# Anatomy of a Helix-and-Loop Interface on an SH3 Domain-Containing Protein

The target is an SH3 domain-containing protein from Streptomyces.

Target sequence: MRSAIRNAVMTTTATSVLLGGIAAAVTPASAVGSAGCTRNDRNHSVWGPNLEWPAIRTGPGVAYKKKGQLDSAGEFWVECSAKNKYGNRWYYGKSLSSGSYGMKGWVAASWF

Starting binder: SDAARERRLRRLRRFAARINENFDVPVPDPSLSFREQVRALKDGLARHPEKADSPLGQDVKRAFLALVAEEEAQ

Folding the sequences together gives this model.
């Protein structure tokens, strides 16, 4: 008997792993609004760098869905911020860049 | 040259922000040397749960390592 048949059985078992893997890979954290902020940053604008399109996410981190992005050199109106569980600060506010104008969400502070 | 060094540092800082935004890896202290900041980013990517197992992580890592190799060849 070829060991490839046992590998094929593992492939069938991999179907179960695939389903589990898909579920784990696609489950974003629940959206967080301004209530997730821990610091009031006094309303002000920040501008992203040229030739970069910072993500606007539904919460302060990678686990949150990307809902849009700033334009290159785009303006973002900052209202407040929070550090996520890795210690990384994200700004909450709204986009003032034309491609996502008025879009509310979270942008990594490291861009600014 | 000083201009080339400054462009290299700007590119590194942009990668630091991309990595921070996509992997929750902290941005290195900007006062560290170029090599020290590169090492911090490499170490952060190596520890991040999604880094090796996602197409996005592989693309960002590949682009970062290509930048480092390009700079070292200069």
């Amino acid at each position: 008997m070829r060991s490839a048949i046992r590998n094929a059985v593992m492939t069938t078992t991999a179907t179960s792993v695939l389903l589990g893997g898909i579920a784990a890979a696609v489950t974003p954290a629940s959206a967080v609004g301004s209530a997730g902020c821990t610091r009031n940053d006094r309303n002000h604008s920040v501008w992203g760098p040229n030739l970069e399109w910072p993500a606007i996410r539904t919460g302060p981190g990678v686990a949150y869905k990307k809902k849009g992005q700033l334009d290159s050199a785009g303006e973002f109106w900052v209202e407040c911020s929070a550090k996520n569980k890795y210690g990384n600060r994200w700004y909450y506010g709204k986009s003032l860049s034309s491609g996502s104008y008025g879009m509310k969400g979270w942008v990594a502070a490291s861009w600014f | 040259s000083d201009a080339a060094r400054e462009r290299r540092l700007r590119r590194l800082r942009r990668f630091a922000a991309r990595i921070n935004e996509n992997f929750d890896v902290p941005v290195p202290d900007p006062s560290l040397s170029f090599r020290e900041q590169v090492r911090a980013l490499k170490d952060g990517l190596a520890r991040h749960p999604e880094k090796a197992d996602s197409p996005l992580g592989q693309d960002v890592k590949r682009a970062f390592l290509a930048l480092v190799a390009e700079e070292e060849a200069q």

Every structure and every verdict on binding below is computed; nothing has been measured.

## 1. Asp2Glu, Ala17Arg, Asn22Glu, Leu65Tyr

Predicted affinity class for Asp2Glu, Ala17Arg, Asn22Glu and Leu65Tyr together: severely compromised. In the starting design, which is the first baseline, Ala17 on helix 1 rests against the target's Ser110 and Trp111. Asn22, further along the helix, only grazes the target's Arg57 and Val62, and Asp2 and Leu65 touch nothing steadily. With the changes, the model finds no reliable placement for the binder. Arg is far larger than Ala, so crowding at position 17 is a plausible cause, though the four changes are not separated. None is kept.

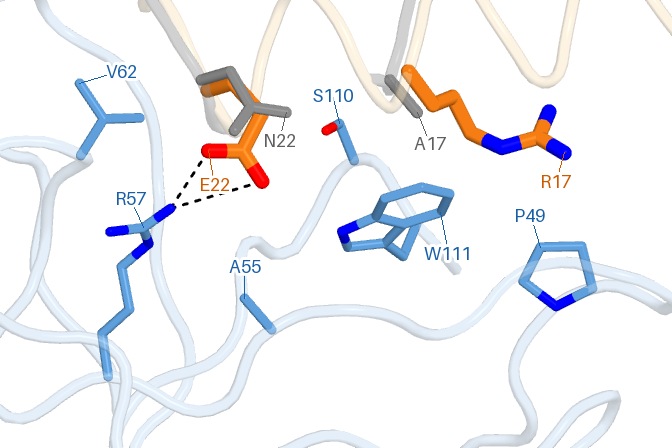
Close-up of Ala17Arg and Asn22Glu, with old side chains gray, new ones orange, and the target's Pro49, Ala55, Arg57, Val62, Ser110 and Trp111 blue. The close-ups each come from a single predicted structure, whose polar contacts are dashed; the text follows the consensus of the predictions, so the two can differ.

## 2. Arg14Glu, Arg18Thr, Asp24His, Pro26Asp

The binder bearing Arg14Glu, Arg18Thr, Asp24His and Pro26Asp is predicted to stick to the target far worse than the baseline. On helix 1, Arg14 lies against the target's Pro49 and Glu52, while Arg18 forms a salt bridge with Glu52 and covers Trp111. In the loop that follows, Asp24 hydrogen-bonds to the target's Val62 backbone and to Asn84, and Pro26 brushes Tyr86 and Asn88. No dependable pose survives the changes. Glu14 would bring negative charge towards the target's Glu52 just as Thr18 gives up a positive one, a likely but unisolated reason. The baseline stands.

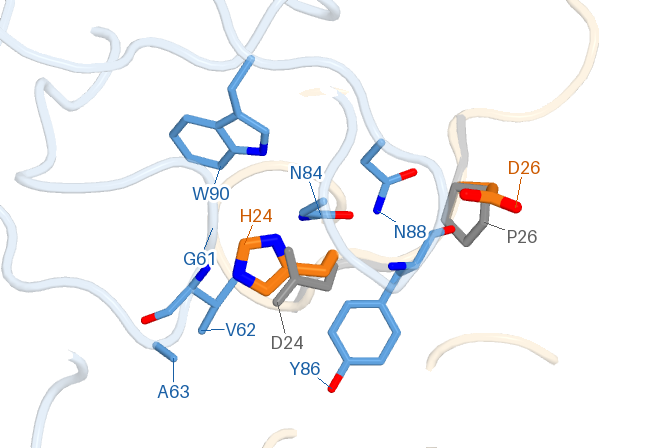
Close-up of Asp24His and Pro26Asp, laid onto the earlier design's pose, near the target's Gly61, Val62, Ala63, Asn84, Tyr86, Asn88 and Trp90.

## 3. Asp53Ser

According to the structural model, Asp53Ser sharply decreases binding to the target. Asp53 sits in a loop of the binder and has no steady contact with the target, yet the variant's placement becomes unreliable. Because this change is made alone, the predicted loss belongs to it. The contacts do not explain it. Ser removes a negative charge, but what that charge does in the binder is not evident. Asp53 is retained.

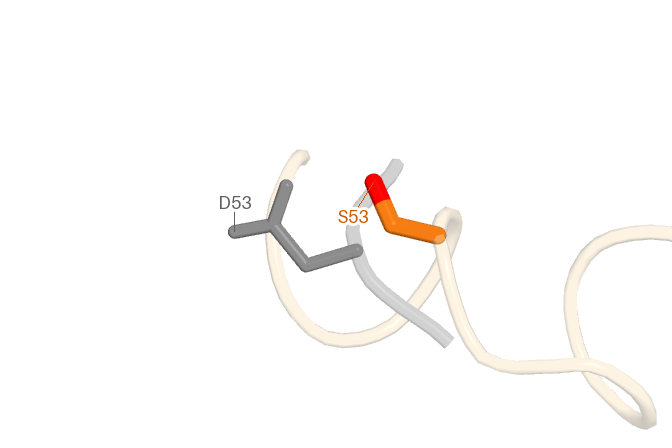
Close-up of Asp53Ser, laid onto the earlier design's pose, with no target residue close enough to be drawn.

## 4. Asn20Leu, Asn22Leu, Phe23Val, Asp24Glu

Computed outcome for Asn20Leu, Asn22Leu, Phe23Val and Asp24Glu: a binder likely much looser than the baseline. Asn20, on helix 1, hydrogen-bonds to the target's Asn88 and Ser110. Asn22 and Phe23 make only light contact around Val62, and Asp24 keeps its polar contacts with Val62 and Asn84. The altered binder has no trustworthy pose. Leu's side chain cannot hydrogen-bond, so position 20 probably loses its link to the target's Asn88 and Ser110, but the other three changes may contribute. All four are dropped.

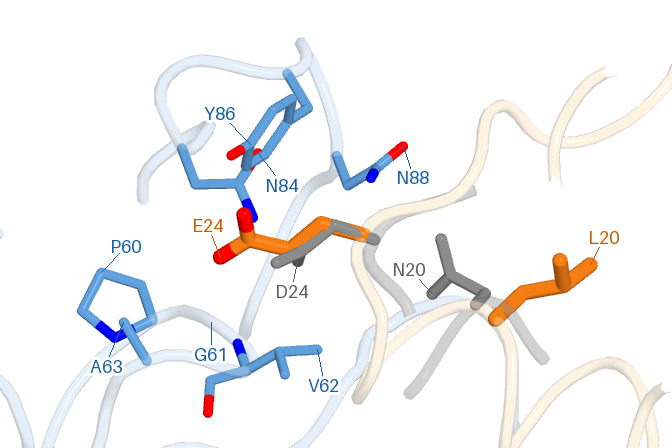
Close-up of Asp24Glu and Asn20Leu, laid onto the earlier design's pose, near the target's Pro60, Gly61, Val62, Ala63, Asn84, Tyr86 and Asn88.

## 5. Arg14Tyr, Ala17Ile, Glu21Arg, Val25Ile

Binding of the target after Arg14Tyr, Ala17Ile, Glu21Arg and Val25Ile is predicted to deteriorate badly. Besides Arg14 and Ala17, this set alters Glu21, a helix 1 residue that hydrogen-bonds to the target's Ala55 backbone and to Trp111 and also packs against Trp90. Val25, in the loop, barely reaches Asn88. The new pose cannot be relied on. Ile, like the Arg tried earlier, is bulkier than Ala17, so crowding against Ser110 and Trp111 may again play a part. The baseline remains the starting design.

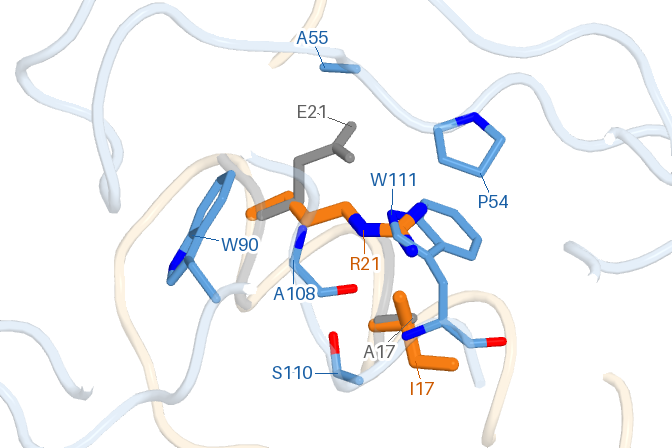
Close-up of Glu21Arg and Ala17Ile, laid onto the earlier design's pose, near the target's Pro54, Ala55, Trp90, Ala108, Ser110 and Trp111.

## 6. Asn22Arg

Predicted affinity class for Asn22Arg: severely compromised. Asn22 sits near the end of helix 1 and only skims the target's Arg57 and Val62, yet changing it alone costs the model its confidence in the pose. Arg would set a second positive charge near the target's Arg57, and repulsion is a reasonable inference. Asn22 is kept.

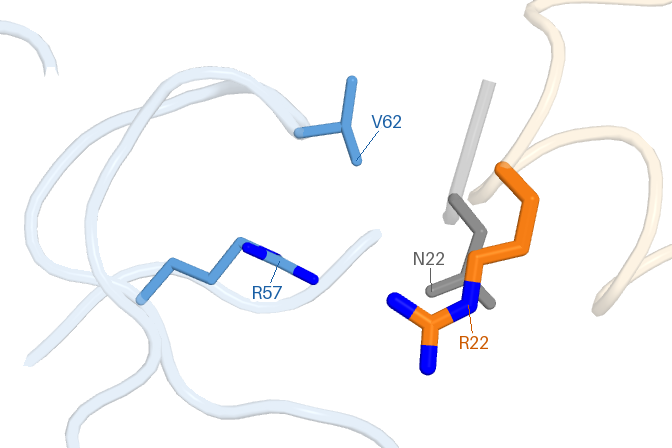
Close-up of Asn22Arg near the target's Arg57 and Val62.

## 7. Phe15Met, Leu56Glu

The binder bearing Phe15Met and Leu56Glu is predicted to stick to the target better than the baseline. Phe15 is on helix 1 and Leu56 on helix 3; neither touches the target steadily, before or after. The one listed shift is a loss: Arg14 no longer packs against the target's Glu52, though it still meets Pro49. The contacts therefore do not account for the gain, and the two changes cannot be told apart. Both are carried forward into the new baseline.

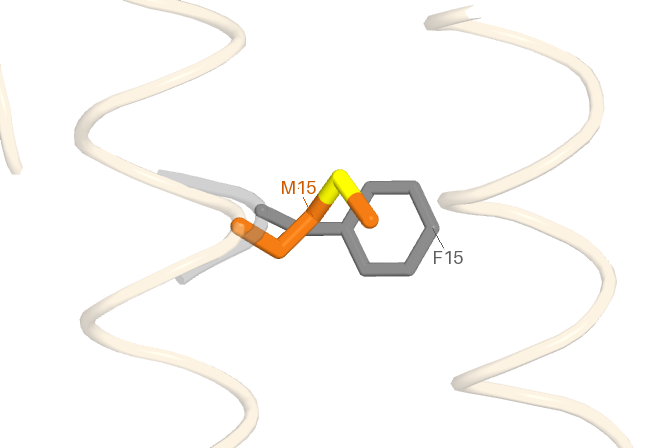
Close-up of Phe15Met, with no target residue close enough to be drawn.

## 8. Arg14Gln, Lys51Tyr

According to the structural model, Arg14Gln with Lys51Tyr sharply decreases binding to the target. In this baseline Arg14 lies on the target's Pro49, and Lys51, in a loop, lies on Val62. Neither contact can be traced afterwards, as the binder has no secure placement. Gln, like the Glu and Tyr tried before it, lacks Arg's positive charge, which may matter with the target's Glu52 nearby. Lys51Tyr could equally be responsible. Neither change is kept.

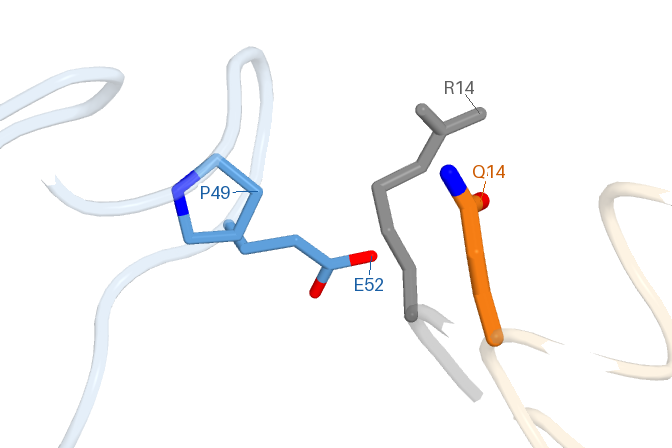
Close-up of Arg14Gln near the target's Pro49 and Glu52.

## 9. Glu21Ala

Computed outcome for Glu21Ala: a binder likely tighter than the baseline. The small side chain gives up the hydrogen bonds to the target's Ala55 backbone and Trp111, along with the packing on Ala55 and Trp90, and keeps only a contact with Trp111. Elsewhere, the binder's Arg14 packs on the target's Glu52 again and forms a salt bridge with it, and His48 now rests on Tyr86. These new contacts may compensate for those lost at position 21. Ala21 joins Met15 and Glu56 in the baseline.

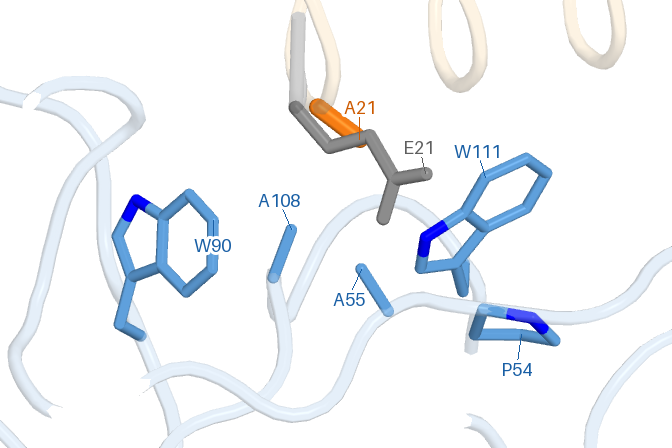
Close-up of Glu21Ala near the target's Pro54, Ala55, Trp90, Ala108 and Trp111.

## 10. Asn20Leu, Asp24Glu, His48Tyr, Lys51Tyr

Binding of the target after Asn20Leu, Asp24Glu, His48Tyr and Lys51Tyr is predicted to deteriorate badly. Asn20 still hydrogen-bonds to the target's Asn88 and Ser110, and Asp24 to the Val62 backbone and Asn84, while the loop residues His48 and Lys51 lie on Tyr86 and Val62. The changed binder has no dependable pose. As in step 4, Leu20 cannot replace Asn's hydrogen bonds, a probable contributor among four. The baseline is unchanged.

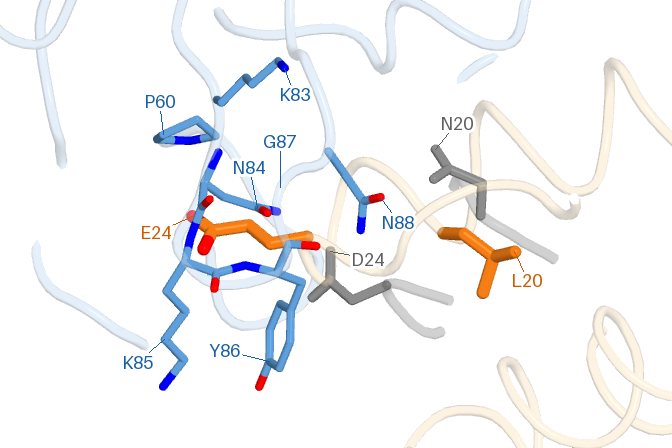
Close-up of Asp24Glu and Asn20Leu, laid onto the earlier design's pose, near the target's Pro60, Lys83, Asn84, Lys85, Tyr86, Gly87 and Asn88.

## 11. Ala21Glu, Gln58Arg

Predicted affinity class for Ala21Glu with Gln58Arg: compromised, though the pose remains traceable. Glu21 recovers its hydrogen bonds to the target's Ala55 backbone and Trp111 and packs on both residues. Position 58, on helix 3, touches nothing either way. Meanwhile, Arg14 loses its packing and salt bridge with the target's Glu52, and His48 leaves Tyr86. Those losses may outweigh what Glu21 regains. Ala21 and Gln58 stay.

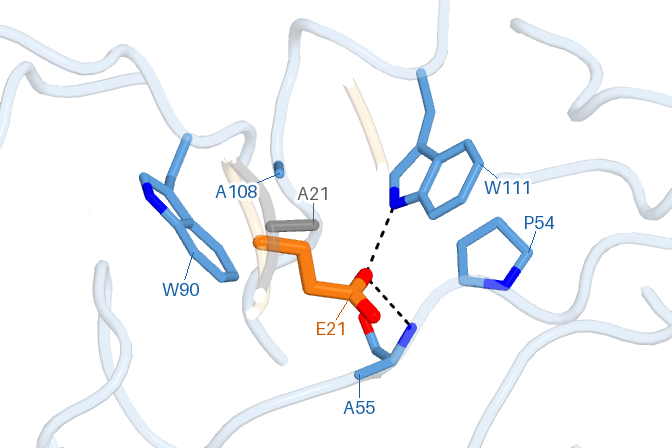
Close-up of Ala21Glu near the target's Pro54, Ala55, Trp90, Ala108 and Trp111.

## 12. Leu9Glu, His48Arg

The binder bearing Leu9Glu and His48Arg is predicted to stick to the target far worse than the baseline. Leu9, on helix 1, has no steady target contact; His48, in a loop, packs on the target's Tyr86. The model cannot place the variant securely. Leu9Glu puts a charge where a nonpolar side chain was, which might unsettle the binder itself, but the pair is not separated. Neither change is retained.

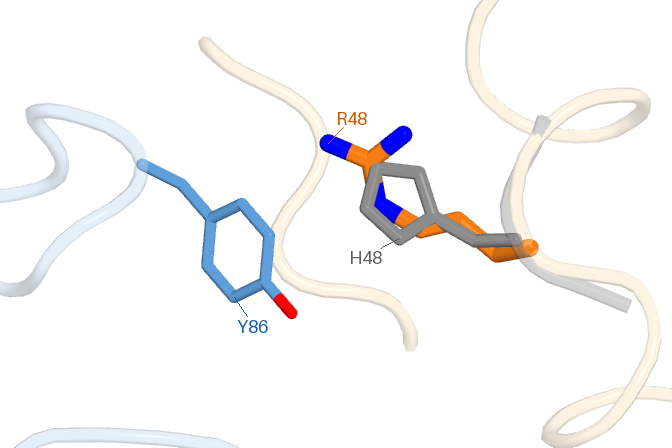
Close-up of His48Arg, laid onto the earlier design's pose, near the target's Tyr86.

## 13. Asn20Gln, Asp24Trp

According to the structural model, Asn20Gln with Asp24Trp sharply decreases binding to the target. Asn20 and Asp24 hold their familiar polar contacts in the baseline: the first with the target's Asn88 and Ser110, the second with Val62 and Asn84. No firm pose follows the changes. Trp is much larger than Asp and carries no charge, so it probably suits this polar site poorly. The part played by Gln20 is unknown. The baseline stands.

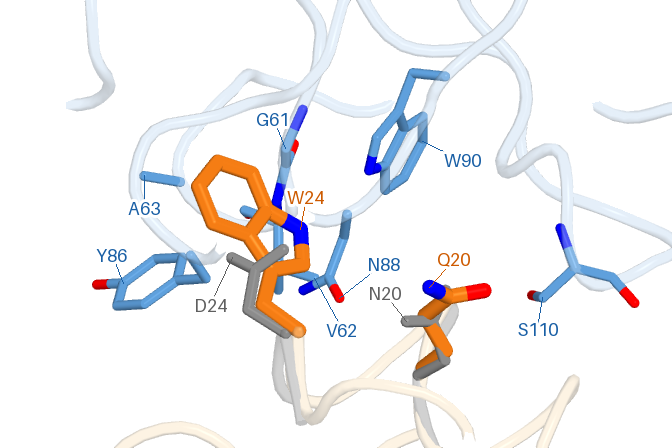
Close-up of Asp24Trp and Asn20Gln, laid onto the earlier design's pose, near the target's Gly61, Val62, Ala63, Tyr86, Asn88, Trp90 and Ser110.

## 14. Asn20Asp, Ala21Glu, His48Arg, Glu50Gly

Computed outcome for Asn20Asp, Ala21Glu, His48Arg and Glu50Gly: a binder likely tighter than the baseline. Asp20 keeps the hydrogen bonds to the target's Asn88 and Ser110. Glu21 regains those to the Ala55 backbone and Trp111, packs on Ala55, Trp90 and Trp111, and adds a bond from its own backbone to Arg57. In the loop, the backbones of Val25 and Val27 now hydrogen-bond to the target's Asn88, and Val27 packs on Ser110. In exchange, Arg14 and Arg18 lose their contacts with Glu52, and positions 48 and 50 touch nothing steadily. The wider hydrogen bonding may explain the gain, but credit belongs to the set. All four changes are carried forward.

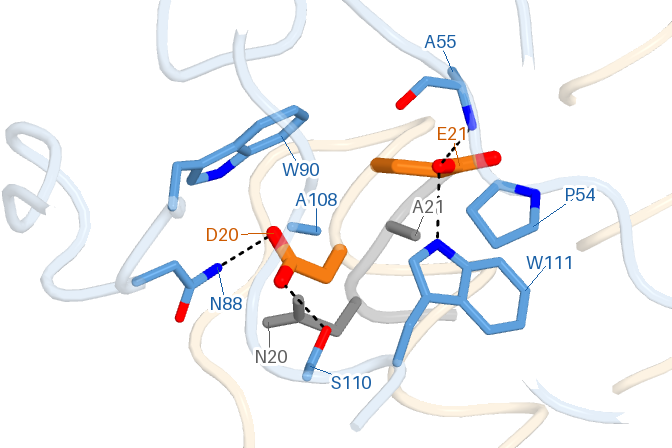
Close-up of Ala21Glu and Asn20Asp near the target's Pro54, Ala55, Asn88, Trp90, Ala108, Ser110 and Trp111.

## 15. Arg18His, Phe23Asn, Val25Ala, Pro26Lys

Binding of the target after Arg18His, Phe23Asn, Val25Ala and Pro26Lys is predicted to deteriorate badly. Arg18 covers the target's Trp111, Val25 bonds to Asn88 through its backbone, and Phe23 and Pro26 make only slight contact. The variant has no reliable pose. His, like the Thr tried earlier, is smaller than Arg and may cover Trp111 less well, though any of the four could be to blame. The baseline keeps its residues.

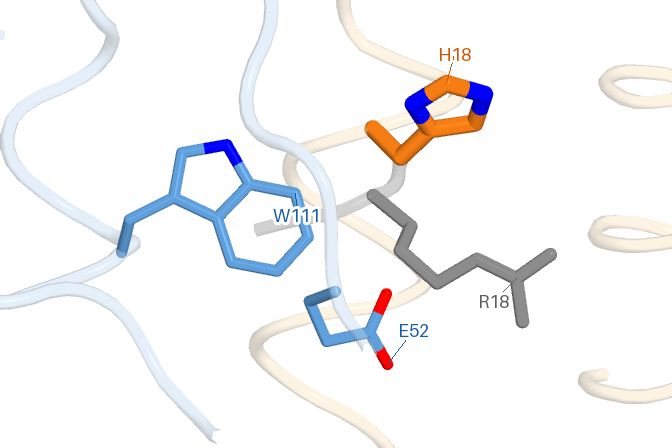
Close-up of Arg18His, laid onto the earlier design's pose, near the target's Glu52 and Trp111.

## 16. Asp24Tyr

Predicted affinity class for Asp24Tyr: severely compromised. Asp24's side chain hydrogen-bonds to the target's Val62 backbone and to Asn84, and it packs on Val62 and Tyr86. With Tyr, the binder's placement is no longer dependable, and here the change stands alone. Tyr is bulkier and lacks Asp's negative charge, so a poor fit in this polar site is the likely reason. Asp24 stays.

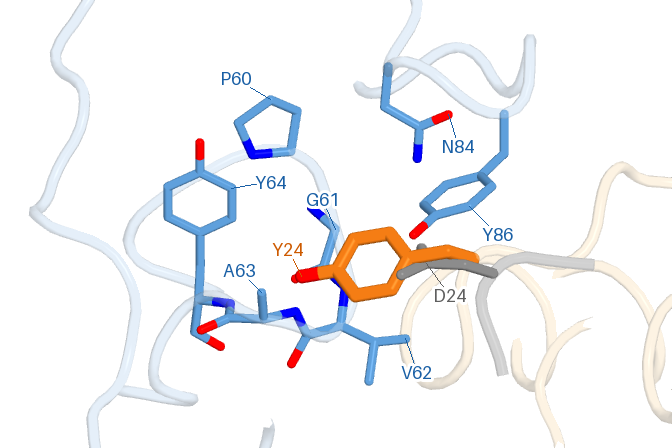
Close-up of Asp24Tyr, laid onto the earlier design's pose, near the target's Pro60, Gly61, Val62, Ala63, Tyr64, Asn84 and Tyr86.

## 17. Arg13Phe

The binder bearing Arg13Phe is predicted to stick to the target far worse than the baseline. Arg13, on helix 1, barely meets the target's Ser110, and no secure pose remains once it is changed. The swap trades a positive charge for a nonpolar ring, but so slight a contact does not explain so large a loss. Arg13 is kept.

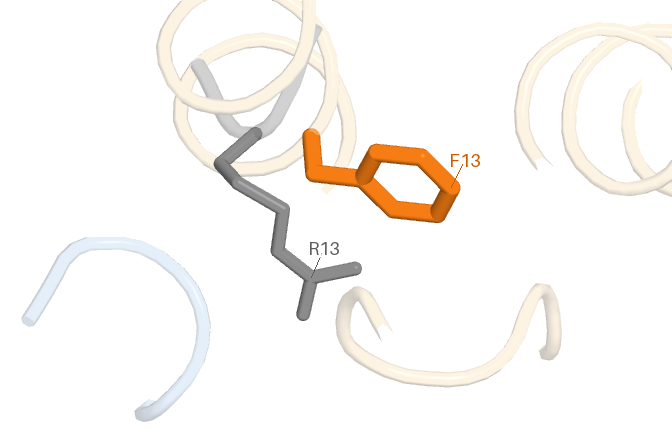
Close-up of Arg13Phe, laid onto the earlier design's pose, with no target residue close enough to be drawn.

## The design that leads

The overall best is the binder from step 14, predicted to bind far better than the starting design. It carries Phe15Met, Asn20Asp, His48Arg, Glu50Gly and Leu56Glu; position 21 is Glu again, as at the start.

Final binder: SDAARERRLRRLRRMAARIDENFDVPVPDPSLSFREQVRALKDGLARRPGKADSPEGQDVKRAFLALVAEEEAQ

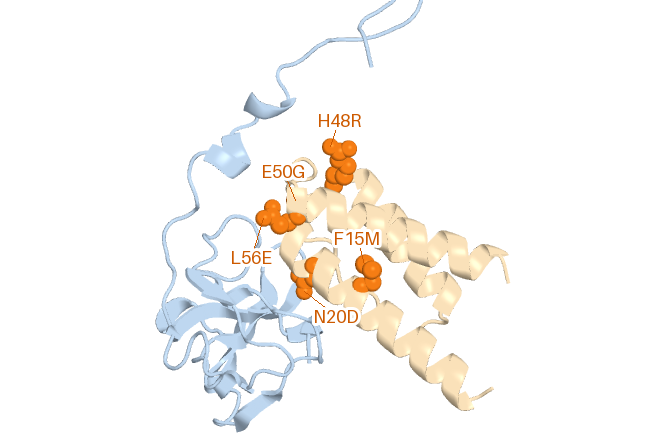
The whole final complex, with the target pale blue, the binder pale orange, and the side chains that differ from the start shown as orange spheres.

## What this target wants from a binder

The predictions favor one face of helix 1 and the loop after it. Position 24 gives the clearest lesson: keep Asp, whose compact, charged side chain meets the target's Val62 backbone and Asn84. Tyr alone is predicted to be very harmful, and His, Glu and Trp appear only in sets that fare badly.

Position 20 favors a short polar side chain, Asn or Asp, facing the target's Asn88 and Ser110; Leu and Gln appear only in unfavorable sets. Position 17 favors small Ala beside Trp111, and positions 14 and 18 favor Arg near Pro49, Glu52 and Trp111, though their replacements were never tested alone. Position 21 depends on context: Ala helps in one background, while Glu belongs to the best design. The loop backbone at 25 and 27 should stay free to reach Asn88.

Avoid Arg at position 22, close to the target's Arg57. Leave Arg13 and Asp53 alone too, even though their contacts do not show why they matter.